# Mutating a nanobody against ribosomal protein bS20

The target is small ribosomal subunit protein bS20 from a Magnetococcales bacterium.

Target sequence: MATHQQAKKRIRQTARITERNRAARSTMRSSIKALETAIEAGDKDKIGQTFTTAMANLHKAASKGLIKKETASRKISRLSARVKGLSA

Starting nanobody: QVQLVESGGGLVQPGGSLRLSCAASGFALSFYIVGWYRQAPGKQRELVARFYFMVYANYADSVKGRFTISGDNAKNTVYLQMNSLKPEDTAVYYCNARRVGYDPGDDGEDYWGQGTQVTVSS

Folding the sequences together gives this model.
Amino acid sequence: MATHQQAKKRIRQTARITERNRAARSTMRSSIKALETAIEAGDKDKIGQTFTTAMANLHKAASKGLIKKETASRKISRLSARVKGLSA
Amino acid sequence: QVQLVESGGGLVQPGGSLRLSCAASGFALSFYIVGWYRQAPGKQRELVARFYFMVYANYADSVKGRFTISGDNAKNTVYLQMNSLKPEDTAVYYCNARRVGYDPGDDGEDYWGQGTQVTVSS
Repeated sequence: MATHQQAKKRIRQTARITERNRAARSTMRSSIKALETAIEAGDKDKIGQTFTTAMANLHKAASKGLIKKETASRKISRLSARVKGLSA
Repeated sequence: QVQLVESGGGLVQPGGSLRLSCAASGFALSFYIVGWYRQAPGKQRELVARFYFMVYANYADSVKGRFTISGDNAKNTVYLQMNSLKPEDTAVYYCNARRVGYDPGDDGEDYWGQGTQVTVSS
């Protein structure tokens, strides 16, 4: 009885965590795509805004363990290199 | 403990140049959006330039081509090189450093320096 109830609780908790993680990854990927779109459009104000959002989402993902800190650092470095030459 | 300090202001003739510095202590500027703002007497404070994470710069139209923002991460300092100065550039210049919050309960940070006077007088 108690062991069965604890197993059911763990299943529900795992499902909640899995959906939260999927949504967070989607938000992270969307924010990176938004930056890439702003870069292609040459919209200097949107580049700043979307770069800020992408950086924040990469830091959040690393903090939550969705990606390793080293992976977040590499992604941040690549995005930084792309925008560095676009300063007006 | 946490501090932004501007320096490099002064009196200069039209067409002259000045370099402003914004030095931070207690936090690393490479994690922040650094902004240079200015406020002339009787006017609202206006954005001059932003430097995102010491990587990406964006400028107000009124200063494009004349002002350049740069950084020195080792000195934890951001610079505003101001060339071809005009009387309408006369203002107190403020450095701002801000970041968004990353987690629940983290509202971010928003720090201001004391300002440095720039006077361009013919």

Nothing here was measured at the bench: the structures and all effects on binding are a model's predictions.

## 1. Y59H

The starting nanobody is our first template, and Y59H changes a CDR2 tyrosine that rests against the target's terminal A88. The mutant ranks higher and becomes the template. Histidine keeps the packing and adds a hydrogen bond to the A88 backbone, which probably explains the gain.

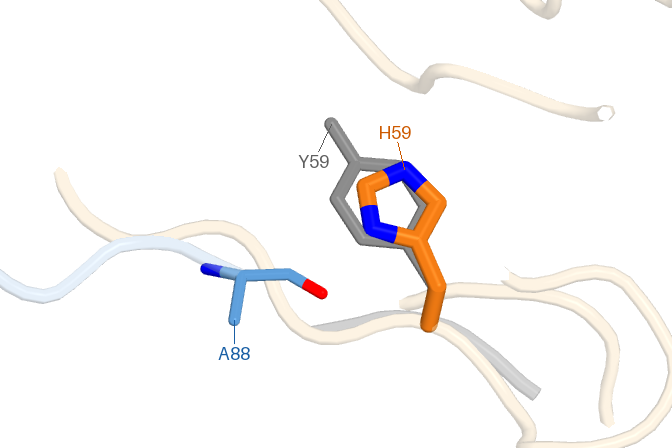
Y59H beside target A88, with the old side chain in gray, the new one in orange and the target in blue. The close-ups each come from a single predicted structure, whose polar contacts are dashed; the text counts only contacts that most of the models share.

## 2. N58D

Binder N58 lies against target K44 and hydrogen-bonds to target D45, and N58D turns its amide into a carboxylate. This mutant ranks far lower, and the model cannot place it reliably. With no contacts to inspect, I can only infer repulsion from D45.

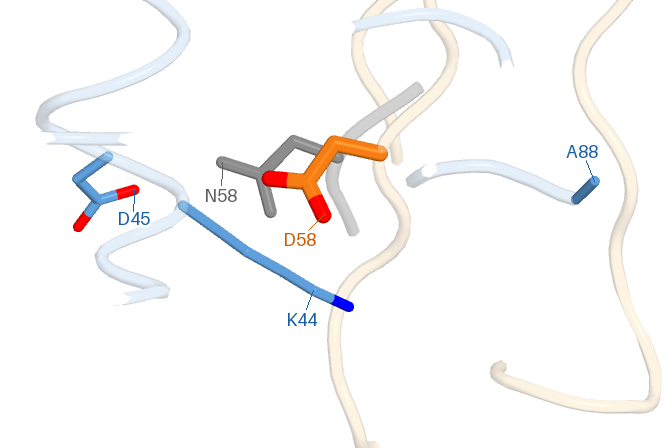
N58D with target K44, D45 and A88.

## 3. Y56N and H59M

Y56N replaces a CDR2 ring that sits among target I47, G48, F51, V83, L86 and S87 and hydrogen-bonds to the K44 backbone, while H59M replaces the histidine bonded to target A88. The result is expected to be a much weaker binder. No convincing complex emerges. Asparagine seems too small and polar for that hydrophobic patch, though H59M may share the blame.

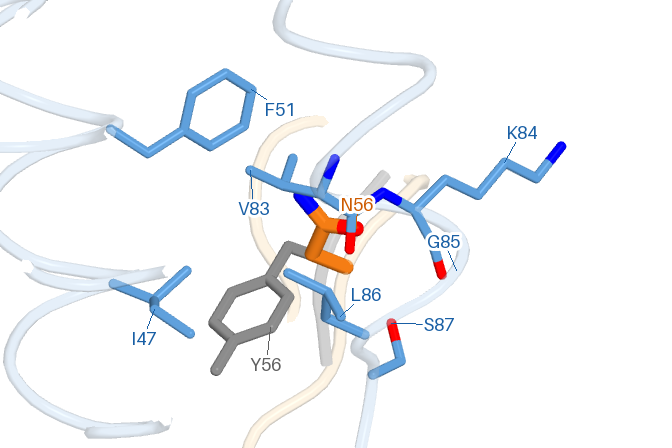
Y56N laid onto the template's pose, near target I47, F51, V83 and L86.

## 4. Y56T and Y102K

Y56T shortens the same ring, and Y102K puts a charge where a CDR3 tyrosine meets the target's A56 and H59. Together they rank far lower than the template, and the binding geometry is uncertain. Both remove aromatic packing, so either could be responsible.

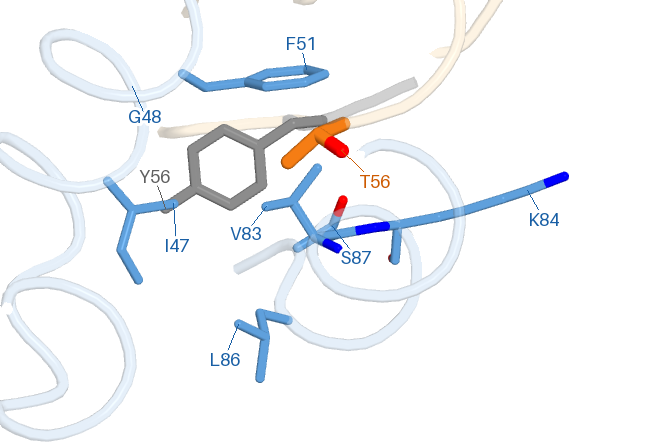
Y56T superposed on the template's pose, with target I47, G48, F51, V83 and L86.

## 5. Y52M and F53Q

In CDR2, Y52 covers target G48 and F51, and F53 touches target F51, T52 and M55. With Y52M and F53Q, predicted binding is much weaker. The model finds no dependable arrangement, perhaps because a flexible methionine and a polar glutamine cover this largely nonpolar helix face poorly.

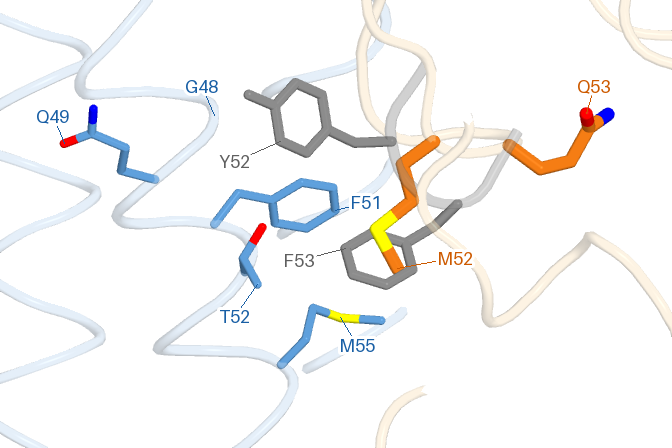
Y52M and F53Q laid onto the template's pose, beside target G48, F51, T52 and M55.

## 6. Y52Q and A57H

Y52Q replaces the ring over target G48 and F51, and A57H enlarges a residue whose backbone hydrogen-bonds to target S87 and A88. The pair ranks far lower, without a trustworthy structure. Loss of the ring and crowding at the target's tail are both plausible causes.

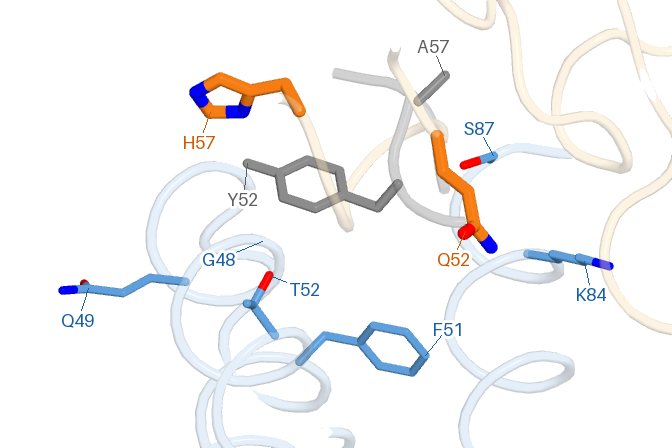
Y52Q and A57H with target G48, F51, K84 and S87.

## 7. Y52K and N58K

Y52K and N58K put lysines at the binder positions facing target G48 and F51, and target K44 and D45, respectively. A much weaker binder is predicted, and its placement is unresolved. Lysine at 58 might pair with D45, but it would also approach K44, while lysine at 52 would bring charge to a nonpolar surface.

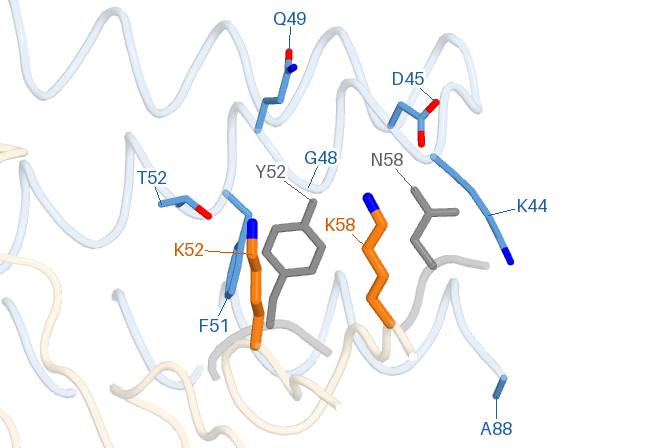
Y52K and N58K with target K44, D45, G48 and F51.

## 8. A57N and G101Y

A57N alters the alanine whose backbone holds target S87 and A88, and G101Y adds a ring to a CDR3 glycine that grazes target K60. The mutant ranks far lower. Binder N57 still bonds to both tail residues and packs against S87, but the main-chain pairing with A88 is gone, and binder H59 loses its hold on A88 too. The new Y101 only brushes target A56. I suspect the disturbed tail, although neither mutation is tested alone.

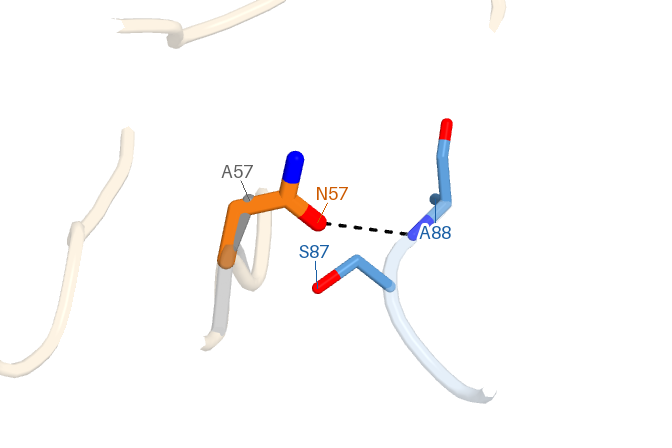
A57N beside target S87 and A88.

## 9. V55M

V55M lengthens a CDR2 side chain lodged between target F51, S80 and K84. On its own, it makes the design rank far lower. There is no reliable complex to examine, but a space that suits compact valine may be too tight for methionine.

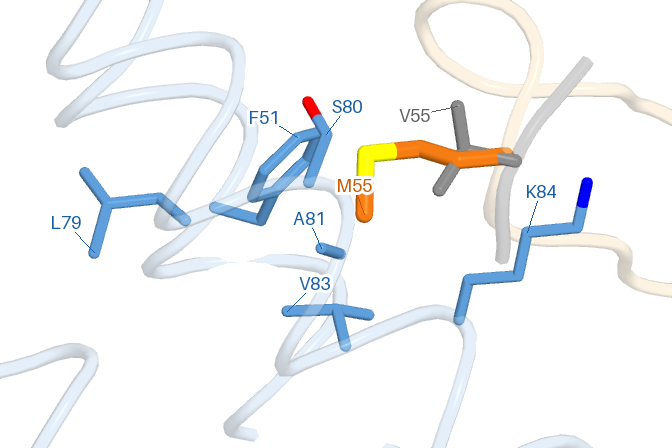
V55M among target F51, S80, V83 and K84.

## 10. N58L and Y102F

N58L removes the amide that lies against target K44 and bonds to D45, and Y102F takes the hydroxyl off the ring touching target A56 and H59. This mutant is expected to be a stronger binder, and both mutations enter the template.

Binder L58 gives up the hydrogen bond but packs against K44 and D45, and F102 keeps the tyrosine's partners. The binder's H59 also gains a main-chain hydrogen bond with target A88. Leucine may suit the aliphatic stem of K44 without the charge that aspartate brought, but we cannot divide the credit between the mutations.

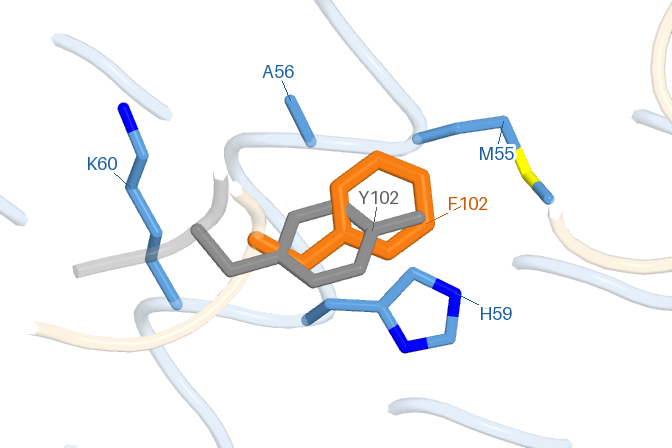
Y102F with target M55, A56, H59 and K60.

## 11. F53L and V100T

F53L changes the ring against target F51, T52 and M55, while V100T adds a hydroxyl to a CDR3 residue touching target T52. The combination ranks higher and is carried forward as the template. Both new side chains keep their predecessors' partners, and binder Y56 loses contact with target F51, so the contacts do not explain the gain. They do suggest that an aliphatic side chain is enough at position 53.

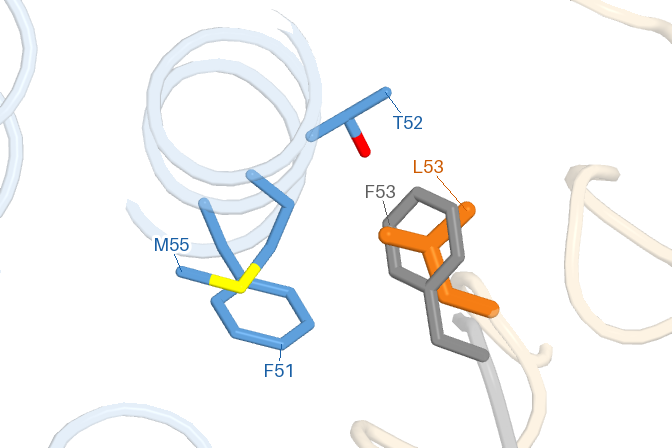
F53L against target F51, T52 and M55.

## 12. Y52R and F102I

In this template, binder Y52 rests on target G48 and binder F102 on target A56. Introducing Y52R and F102I gives a mutant that ranks far lower and has no well-defined binding mode. Small helix residues leave room for a flat ring to lie close, and losing either ring could be costly.

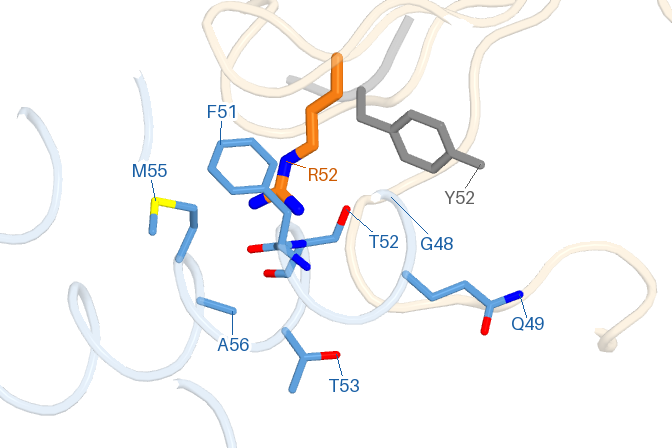
Y52R laid onto the template's pose, near target G48, Q49, F51 and T52.

## 13. Y56F

Y56F removes the hydroxyl from the tyrosine that bonds to the target's K44 backbone and nestles among I47, G48, V83, L86 and S87. The ranking is essentially unchanged, and the template keeps tyrosine. Phenylalanine retains those packing partners and now leans on K44 without the hydrogen bond. The ring therefore appears to matter more than its hydroxyl.

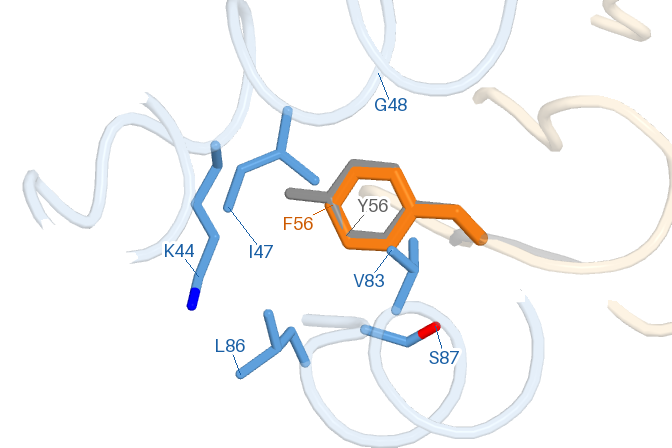
Y56F among target K44, I47, G48, V83, L86 and S87.

## 14. Y52T

Y52T swaps the ring over target G48 for a short, branched side chain. The mutant is expected to be a weaker binder. Threonine only skims the target's G48, F51 and T52, so it probably lacks the reach to cover the helix. Because this mutation stands alone, it supports the idea that losing Y52 contributes to the earlier paired results.

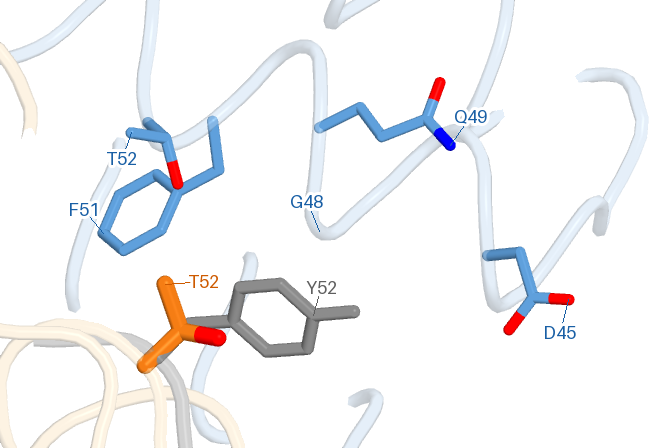
Y52T with the target's G48, F51 and T52.

## 15. Y56D and H59Y

Y56D places a carboxylate where the ring meets target I47, V83 and L86, and H59Y restores the original tyrosine in place of the histidine bonded to target A88. The mutant ranks far lower, and no credible pose is found. Tyrosine at 59 is compatible with the starting complex, if less favorable than histidine, so charge in the hydrophobic patch is probably the larger problem.

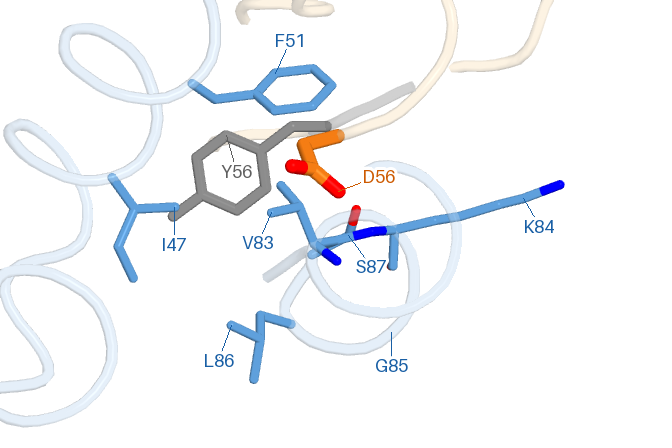
Y56D superposed on the template's pose, with target I47, F51, V83 and L86.

## 16. Y56L and G101V

Y56L offers the same patch an aliphatic side chain, and G101V replaces a glycine now in faint contact with target T52 and A56. This pair ranks lower than the template. Leucine holds target I47, V83 and L86 but loses G48, S87 and the bond to K44. Valine hardly reaches target A56, while the backbone of binder F102 gains a hydrogen bond to target K60. Leucine looks like a partial substitute for the ring, with the caveat that G101V may also contribute.

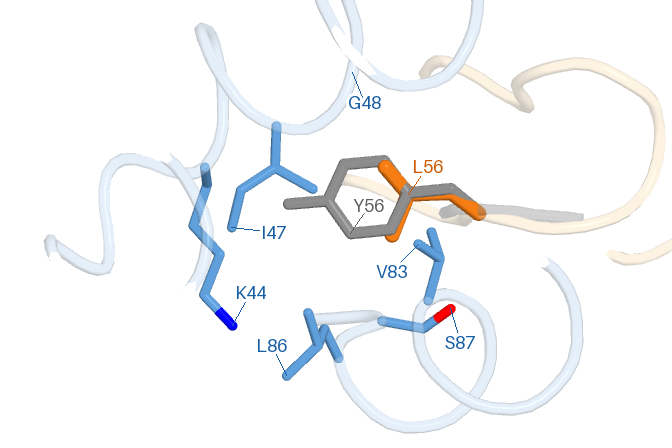
Y56L with target K44, I47, G48, V83, L86 and S87.

## 17. Y52N and Y56R

Y52N and Y56R replace both binder tyrosines that touch target G48, including the one reaching I47, V83 and L86. Much weaker binding is predicted, and the template stands. The model cannot settle on a complex, which is consistent with polar and charged groups being poor partners for this surface.

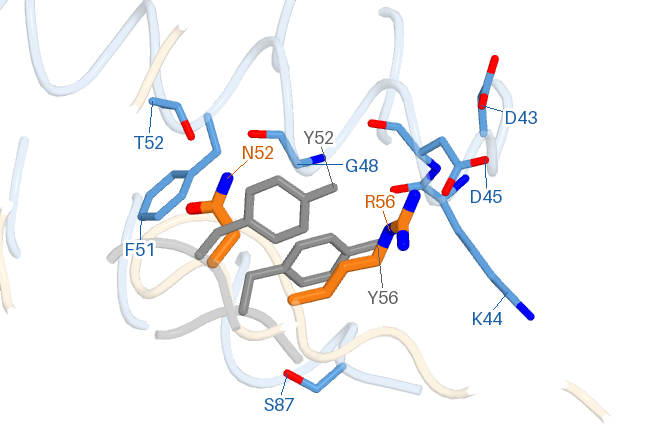
Y56R and Y52N laid onto the template's pose, near target K44, D45, G48 and F51.

## The best design

Mutant 11 is the best overall. It carries F53L, N58L, Y59H, V100T and Y102F, ranks far higher than the starting nanobody, and has a confidently predicted interface.

Final sequence: QVQLVESGGGLVQPGGSLRLSCAASGFALSFYIVGWYRQAPGKQRELVARFYLMVYALHADSVKGRFTISGDNAKNTVYLQMNSLKPEDTAVYYCNARRTGFDPGDDGEDYWGQGTQVTVSS

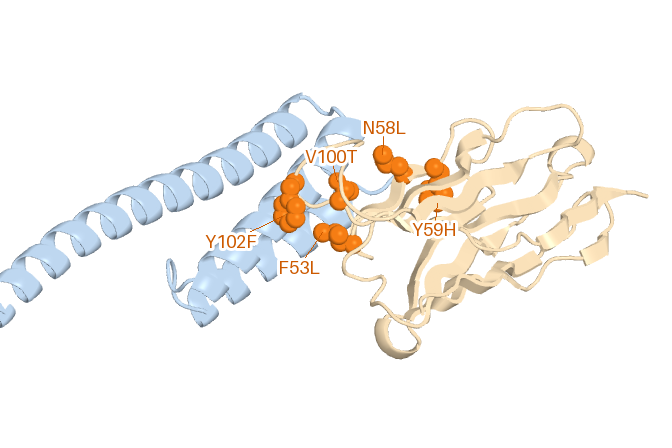
The final complex, with the target in pale blue, the binder in pale orange and the side chains that differ from the start as orange spheres.

## What this target wants from a binder

The predictions favor an interface carried by CDR2, with nonpolar side chains on the target's helices and hydrogen bonds along its tail. Binder position 56 does best with an aromatic ring, tyrosine or phenylalanine, against target I47, V83 and L86, and position 52 with tyrosine over target G48. Beside target F51, the binder is well served by leucine or phenylalanine at 53 and a compact valine at 55.

At the tail, the model favors alanine at binder position 57, its backbone bonded to target S87 and A88, and histidine at 59 holding A88. An uncharged residue suits position 58, with leucine against target K44 in the best design. CDR3 adds T100 on target T52 and F102 on target A56, though neither mutation's benefit is isolated.

The clearest things to avoid, from single mutants, are aspartate at binder position 58, methionine at 55 and shortening Y52 to threonine. Paired mutants also argue, less directly, against replacing the rings at 52 or 56 with polar or charged side chains, and against added bulk at 57 or 101.